The target is the small subunit of a phage terminase from Ruminococcus.

Target sequence: MAKTKKNLSELRKAVDSCEPAKRELGIKLLDQLEYMEDLLSEYQKKIKAEGAIIEATNGNGFTVKTEHPASKAYAALIGKYNAMAKTVEDIILDSLQKSEGDELLEFLGGAKR

Starting minibinder sequence: SEEEKDAVLDQMEDLLRELRRDLRSHKRAAKANPGNLKLALMAVQSRNAAKAQFYELKSQYEAA

Here is the predicted structure of the unmutated complex.
């Protein structure tokens, strides 16, 4: 996932400029999001190769059609991924609004005085 | 010269206005599609471009 790692690198830089408590949280969340993206990618590969519906032998010895275990794992993980991504998004957007407008405005105020 | 400094300050004011408009737009888009890290990345890239432009203008102001 080369492009995902590049995107995470830029997001890590943005998180580094946040206030200390939010920086620490953002870094931890981005580490988890990177791991989750790797897992989601692996689940998708298995589903694409093997199909979303597979045959399994139940406890009685019968062959039945069932959902691929990777499909279940994907569904369980994607919700957690989206929630953590939203938290990181909020941290970054709030920091961007606070930090850059203030620096430029401070310079303009001083120069005009 | 003072005219050159004033022209640079005008450009900085335009830059600030544009940056604030862009960040409001990015925040609105993020509310409509929560958890899309691509939208946060676009906002970071917009801020970084504005920051680079600000430092270029600051250098011009100081040299004028």
């Amino acid at each position: 996932m080369a492009k995902t790692k590049k995107n995470l690198s830029e997001l890590r830089k943005a998180v580094d400029s946040c206030e200390p408590a939010k920086r620490e949280l953002g870094i931890k969340l981005l580490d988890q999001l990177e791991y989750m993206e790797d897992l989601l990618s692996e689940y998708q590969k298995k589903i694409k190769a093997e199909g979303a519906i597979i045959e399994a032998t139940n406890g009685n010895g019968f062959t039945v059609k069932t959902e691929h275990p990777a499909s279940k794992a994907y569904a369980a993980l994607i919700g957690k991924y989206n929630a953590m991504a939203k938290t990181v998004e909020d941290i970054i957007l709030d920091s961007l609004q606070k930090s850059e407008g203030d620096e430029l405005l401070e310079f303009l105020g001083g120069a005009k005085r | 010269s003072e005219e050159e400094k004033d022209a640079v300050l005008d450009q900085m004011e335009d830059l600030l206005r544009e940056l604030r408009r862009d960040l409001r737009s990015h925040k609105r888009a993020a509310k409509a599609n929560p958890g899309n890290l691509k939208l946060a990345l676009m906002a970071v890239q917009s801020r970084n471009a504005a920051k680079a432009q600000f430092y270029e203008l600051k250098s011009q102001y100081e040299a004028a």

Nothing here is measured: all structures and effects on binding are computational predictions.

The first design applies M12→S/N33→H to the starting binder, which serves as the initial template, and computed binding stays about level. In the binder's first helix, M12 rests against target F107 and L108, whereas the shorter serine reaches only L108. Binder L9 picks up a contact with target F107, which may offset the loss. Binder position 33 only grazes target E89 as either asparagine or histidine. Neither replacement is kept.

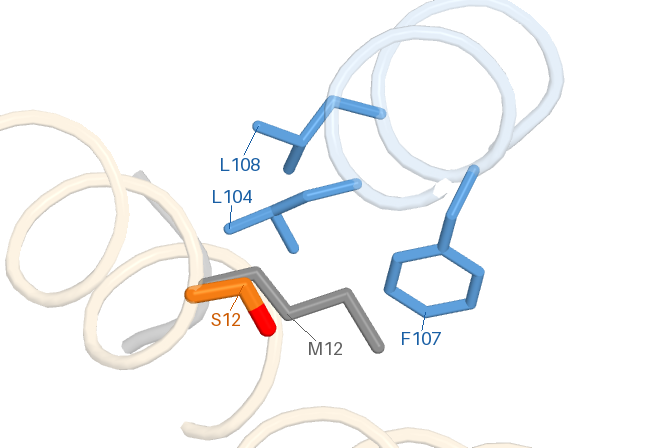
Binder M12→S beside target L104, F107 and L108, with the old side chain in gray, the new one in orange and target residues in blue. Dashes in these pictures mark polar contacts in a single prediction; only those that persist from model to model count as bonds in the text.

With L39→Y, computed binding goes down. L39 lies near the beginning of the binder's second helix and makes only marginal contact with target E89. The tyrosine variant cannot be placed reliably on the target, so its contacts offer no explanation. The template is unchanged.

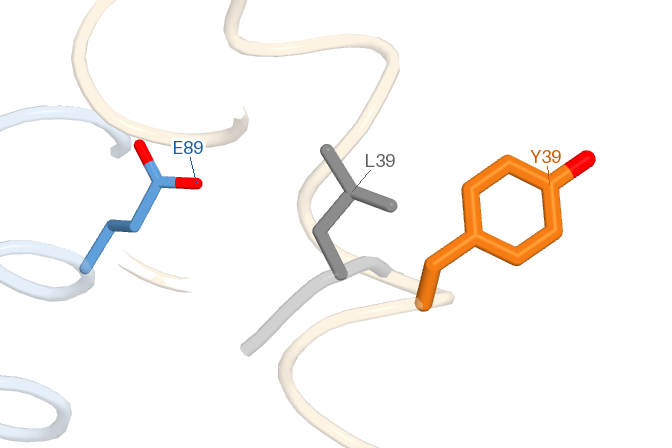
Binder L39→Y near target E89, with the variant superimposed on the template's pose.

The next design combines L39→Y/Q53→R, and computed binding goes up. Binder Y39 brushes target E89 and L93, while position 53, further along the second helix, has no stable target contact before or after. Elsewhere, binder R20 gains a salt bridge to target E100 and binder A40 settles against target I92, although binder Q45 loses its hydrogen bond to target E10. Since the tyrosine alone is unfavorable, R53 appears to make the difference, by itself or together with Y39, through a route the contacts do not reveal. This design becomes the template.

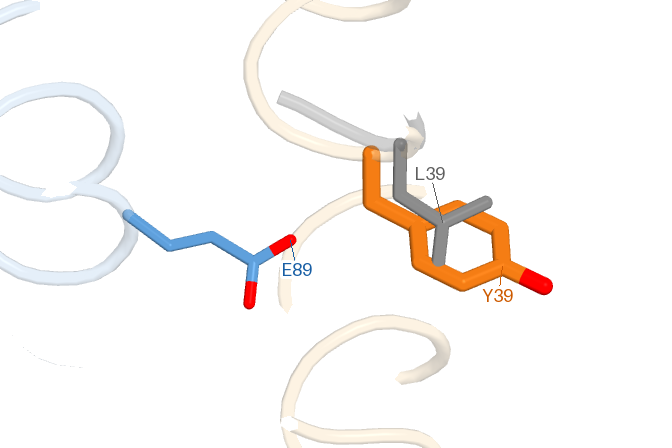
Binder L39→Y next to target E89.

Computed binding goes up with E2→Q/R47→T. Binder position 2 makes no lasting contact in either form, and T47 in the second helix lies against target L96 just as the arginine does. Each replacement removes a charge, but the contacts do not account for the gain, and neither can be credited separately. Both are carried into the new template.

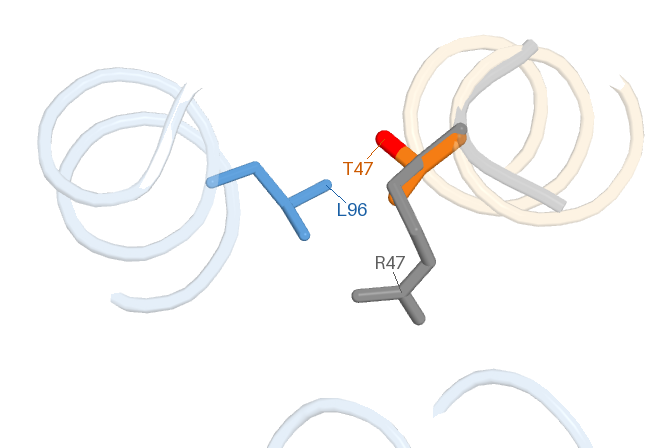
Binder R47→T beside target L96.

For D10→E/L37→G, computed binding goes down sharply. L37, in the loop between the binder's helices, nestles among target L11, A85 and V88. Glycine makes a backbone hydrogen bond to target E89 but has no side chain to cover this hydrophobic patch. In the binder's first helix, lengthening D10 to glutamate preserves the charge yet loses the salt bridge to target R113. Either loss could contribute, and the template stands.

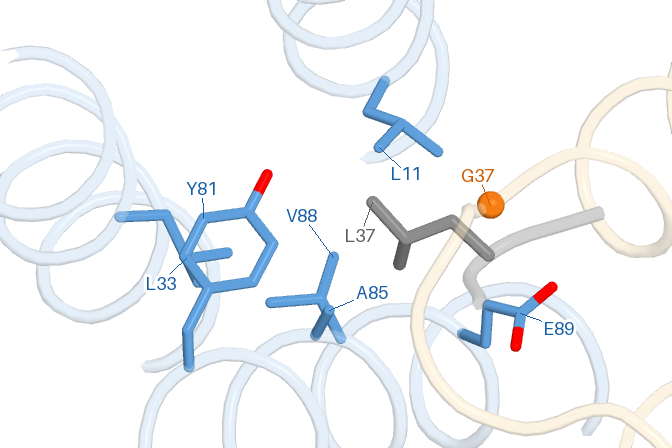
Binder L37→G among target L11, L33, Y81, A85, V88 and E89.

E13→Q/H26→V alters two sites in the first helix, and computed binding goes down. Binder E13 both leans on target L108 and forms a salt bridge with target R113; neutral glutamine retains only the first contact. Binder L9 also parts from target R113. Position 26 of the binder only skims target L93 in both forms, so the lost charge pair is the likelier cause, though the replacements are not tested apart. Neither is adopted.

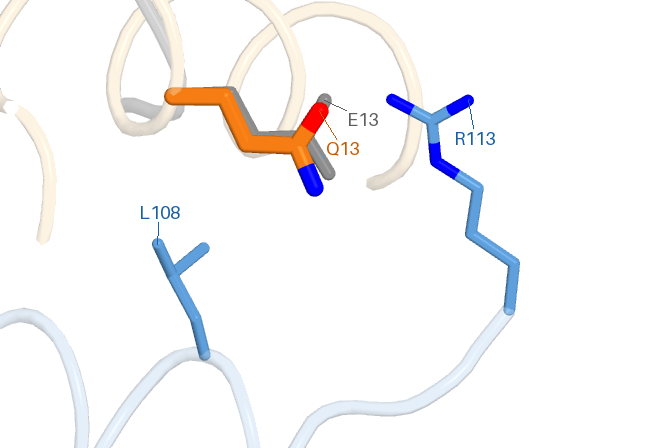
Binder E13→Q with target L108 and R113.

When the second helix carries L41→F/A43→L, computed binding goes down steeply. Binder L41 contacts target N7, E10 and L11, and phenylalanine loses the contact with L11. The enlarged binder residue 43 now presses on target L93, but binder R20 gives up its salt bridge to target E100 and binder L23 separates from target L96. The added bulk may shift the binder enough to disengage part of its first helix. The template is retained.

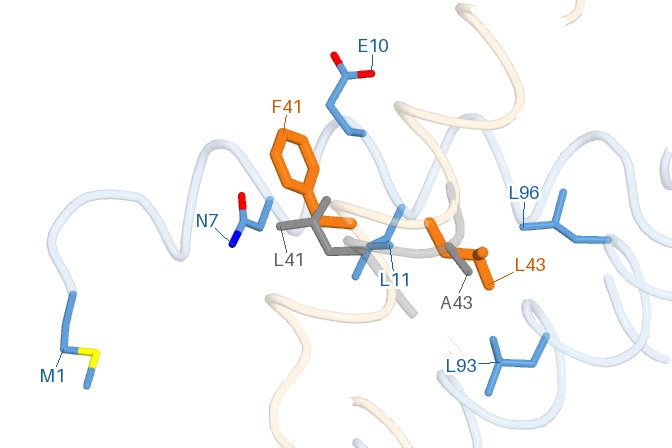
Binder L41→F/A43→L with nearby target residues, including N7, E10, L11, L93 and L96.

With L37→G alone, computed binding goes down. The binder again exchanges side-chain packing against target L11, A85 and V88 for a backbone hydrogen bond to target E89, with no other contact changing. This isolates the leucine's contribution and suggests that the hydrogen bond does not repay the lost hydrophobic burial. The decline is smaller than for D10→E/L37→G, implying that D10→E adds a cost in that pair. The template keeps L37.

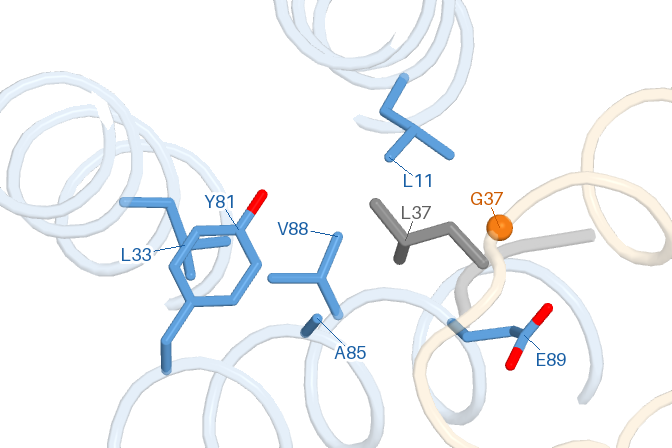
The single binder replacement L37→G, facing target L11, A85, V88 and E89.

Computed binding goes down for R20→I/F54→S. Isoleucine at binder position 20 still touches target E100 but cannot pair with its charge. In the binder's second helix, the F54 ring spans target E103, L104 and F107, while serine reaches only L104; the neighboring binder Y55 also loses its hydrogen bond to target E103. A salt bridge and broad aromatic packing thus disappear together, leaving their shares unresolved. The design is set aside.

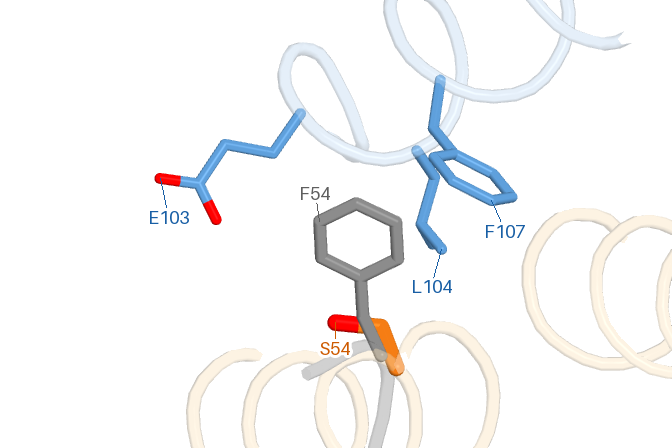
Binder F54→S opposite target E103, L104 and F107.

The loop replacement L37→K sends computed binding far down. Lysine keeps contact with target L11 and adds a salt bridge to target E37 and a hydrogen bond to target Y81, but no longer packs against target A85 and V88. Moving a charged group from water into a largely nonpolar site is costly, and the new polar partners probably fail to cover that cost and the lost packing. Leucine remains in the template.

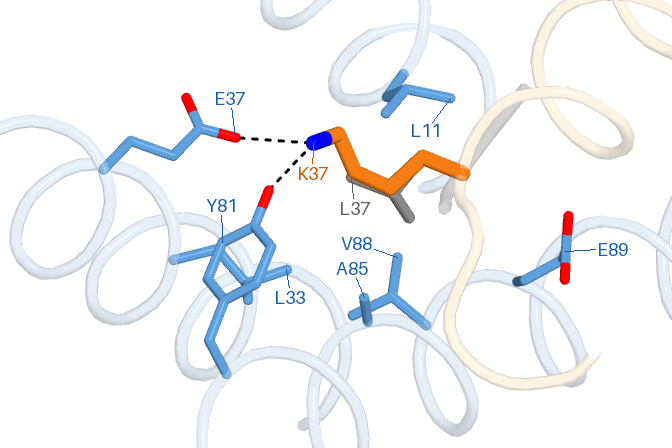
Binder L37→K amid target L11, E37, Y81, A85 and V88.

In the design A30→T/L37→G, computed binding goes down. Threonine, late in the binder's first helix, retains alanine's contact with target E89 and also reaches target L93, while binder N36 gains backbone hydrogen bonds to target N7 and E89. Against this, glycine vacates the hydrophobic patch, and the losses elsewhere include the salt bridge from binder K27 to target D94. The outcome resembles that of L37→G alone, so the added contacts seem no substitute for the leucine. The template does not change.

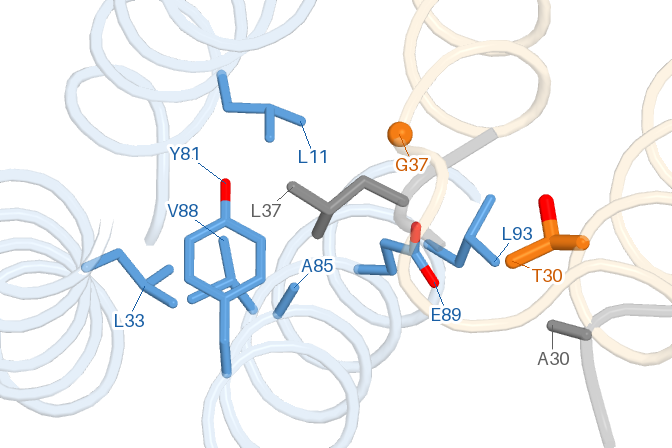
Binder A30→T/L37→G with target L11, A85, V88, E89 and L93.

With L9→D/F54→N, computed binding goes down markedly. Binder L9 lies against target A111 and R113, whereas aspartate scarcely reaches A111. Asparagine at binder position 54 still meets target L104 and F107, but loses target E103 and presents a polar amide to nonpolar partners. Binder M12 also comes away from target L104 and F107, and binder D10 loses its salt bridge to target R113. Together the polar replacements appear to loosen this whole end of the interface, and both are dropped.

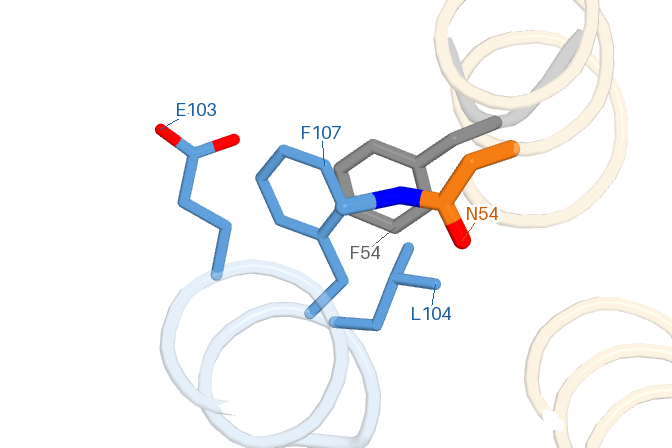
Binder F54→N beside target E103, L104 and F107.

E13→V/L23→N, both in the first helix, brings computed binding down. Valine at binder position 13, like glutamine earlier, keeps target L108 but forfeits the salt bridge to target R113. Binder L23 rests on target L96 and E100, and asparagine trades that packing for a hydrogen bond to E100. The result fits a preference for an acid at binder position 13, although the lost leucine packing could also explain it. The template stays as it is.

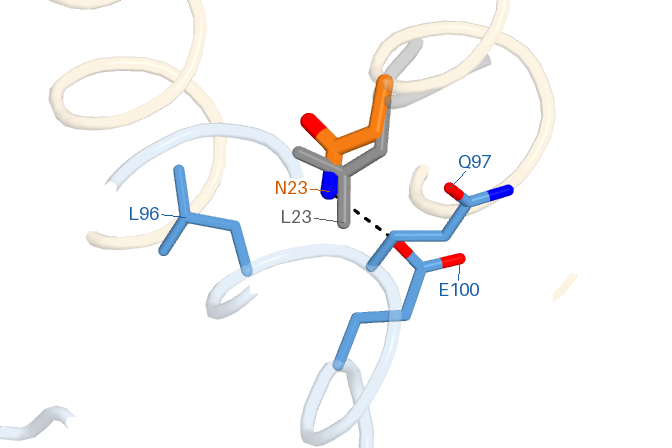
Binder L23→N near target L96, Q97 and E100.

Computed binding goes down when T47→W/Y55→H is introduced into the second helix. Despite its size, tryptophan has the same packing partner as threonine, target L96. Binder Y55 both lies against target E103 and hydrogen-bonds to it, while the shorter histidine makes only glancing contact. That loss is a plausible cause, but binder A40 also leaves target I92, and a cost from the bulky tryptophan cannot be excluded. Neither replacement is carried forward.

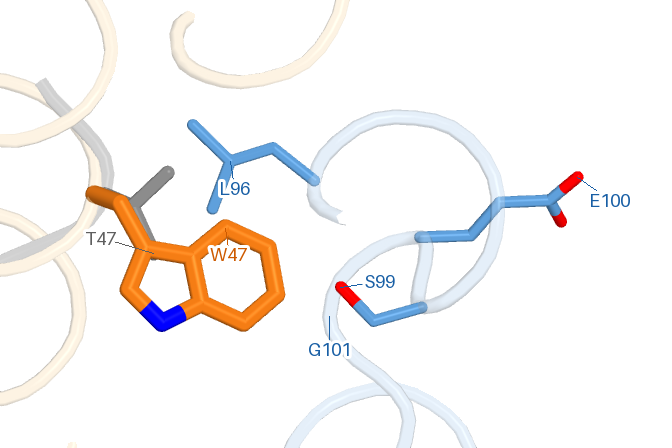
Binder T47→W alongside target L96, S99, E100 and G101.

For P34→G, computed binding goes up. The proline in the binder's loop sits against target K86, whereas glycine merely brushes target E89. The gains appear nearby: binder A30 and K38 form backbone hydrogen bonds to target K86 and E89, respectively, and binder L37 extends its packing to target L33. Glycine permits backbone angles that proline forbids, which may let the loop seat more closely. This design becomes the template.

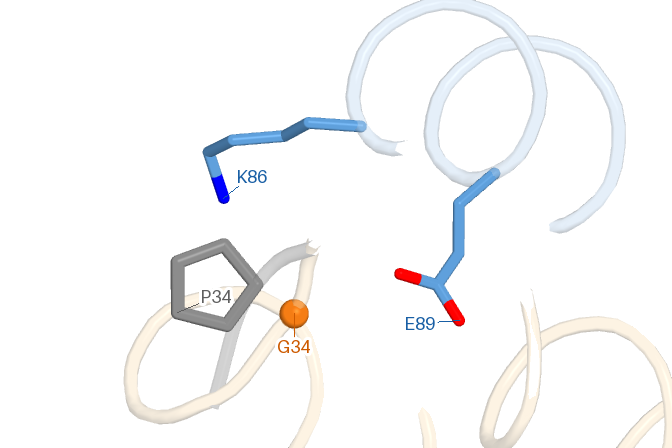
Binder P34→G next to target K86 and E89.

On this template, L37→G/Y55→K drives computed binding down by a wide margin. Binder L37 now lies among target L11, L33, A85 and V88, and glycine leaves only faint contact with target L11 and E89. At binder position 55, lysine loses the tyrosine's hydrogen bond to target E103 and finds no stable partner, despite carrying the opposite charge to that glutamate. The emptied hydrophobic patch probably explains part of the decline, with the lysine's share uncertain. The template is kept.

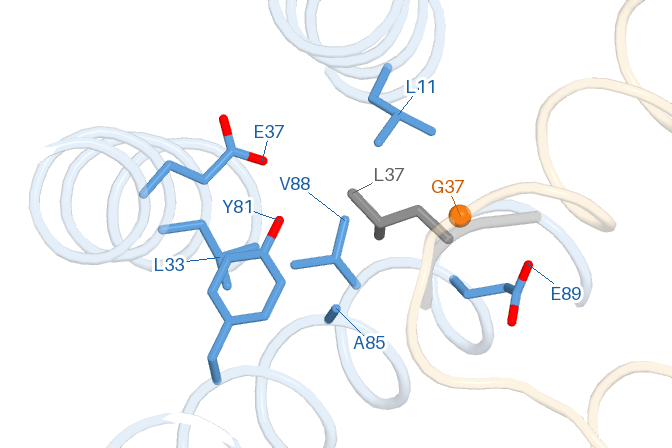
Binder L37→G surrounded by target L11, L33, A85, V88 and E89.

N48→R leaves computed binding essentially unchanged. Binder N48, in the second helix, has no persistent target contact, and the longer arginine forms a salt bridge with target E10. Competition from water and the cost of ordering a flexible side chain may cancel the benefit of that pair. The replacement is not kept.

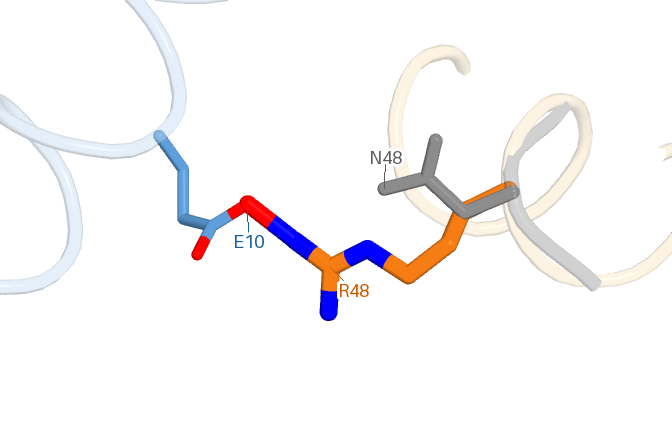
Binder N48→R with target E10.

The best design overall is the template carrying E2→Q/P34→G/L39→Y/R47→T/Q53→R. Its computed binding is far above that of the starting binder, and its interface is predicted with confidence.

Final minibinder sequence: SQEEKDAVLDQMEDLLRELRRDLRSHKRAAKANGGNLKYALMAVQSTNAAKARFYELKSQYEAA

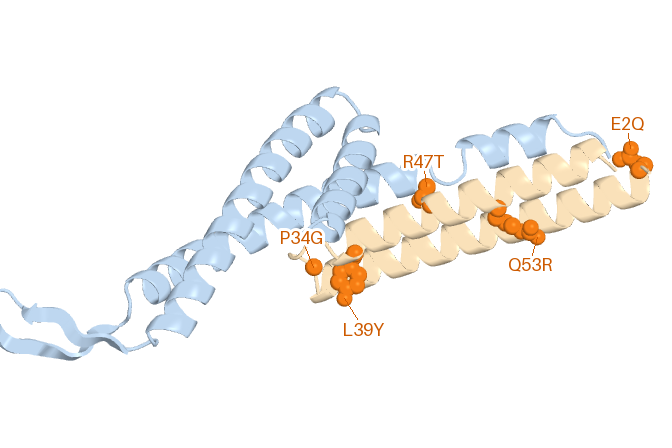
The whole final complex, with the target in pale blue, the binder in pale orange and side chains that differ from the start as orange spheres.

The predictions favor a binder that covers two hydrophobic areas of this target. The clearest preference is for leucine at binder position 37, lodged among target L11, L33, A85 and V88, with binder A40 and L41 packing nearby. Glycine at binder position 34 is preferred to proline, probably because it helps the surrounding backbone hydrogen-bond to target K86 and E89. The second area, target L104, F107 and L108, is covered by nonpolar and aromatic side chains, including binder L9, M12, L15, L16, F54 and Y61. Designs that make L9 or F54 polar fare worse, whereas the one with serine at position 12 holds level.

Around these areas, the favored binder places the acids D10 and E13 against target R113, the bases R20 and K27 against target E100 and D94, respectively, and Y55 within hydrogen-bonding reach of target E103. Support for these positions, as for L9 and F54, comes from paired replacements or modelled contacts alone. The binder pairs Y39/R53 and Q2/T47 are also favored, for reasons the contacts leave open. The predictions argue against removing the side chain at binder position 37 or giving it lysine's charge, enlarging positions 41 and 43 together, and giving up established salt bridges. They also caution against trading good hydrophobic packing for a new hydrogen bond or charge pair, since an added polar contact does not by itself make computed binding go up.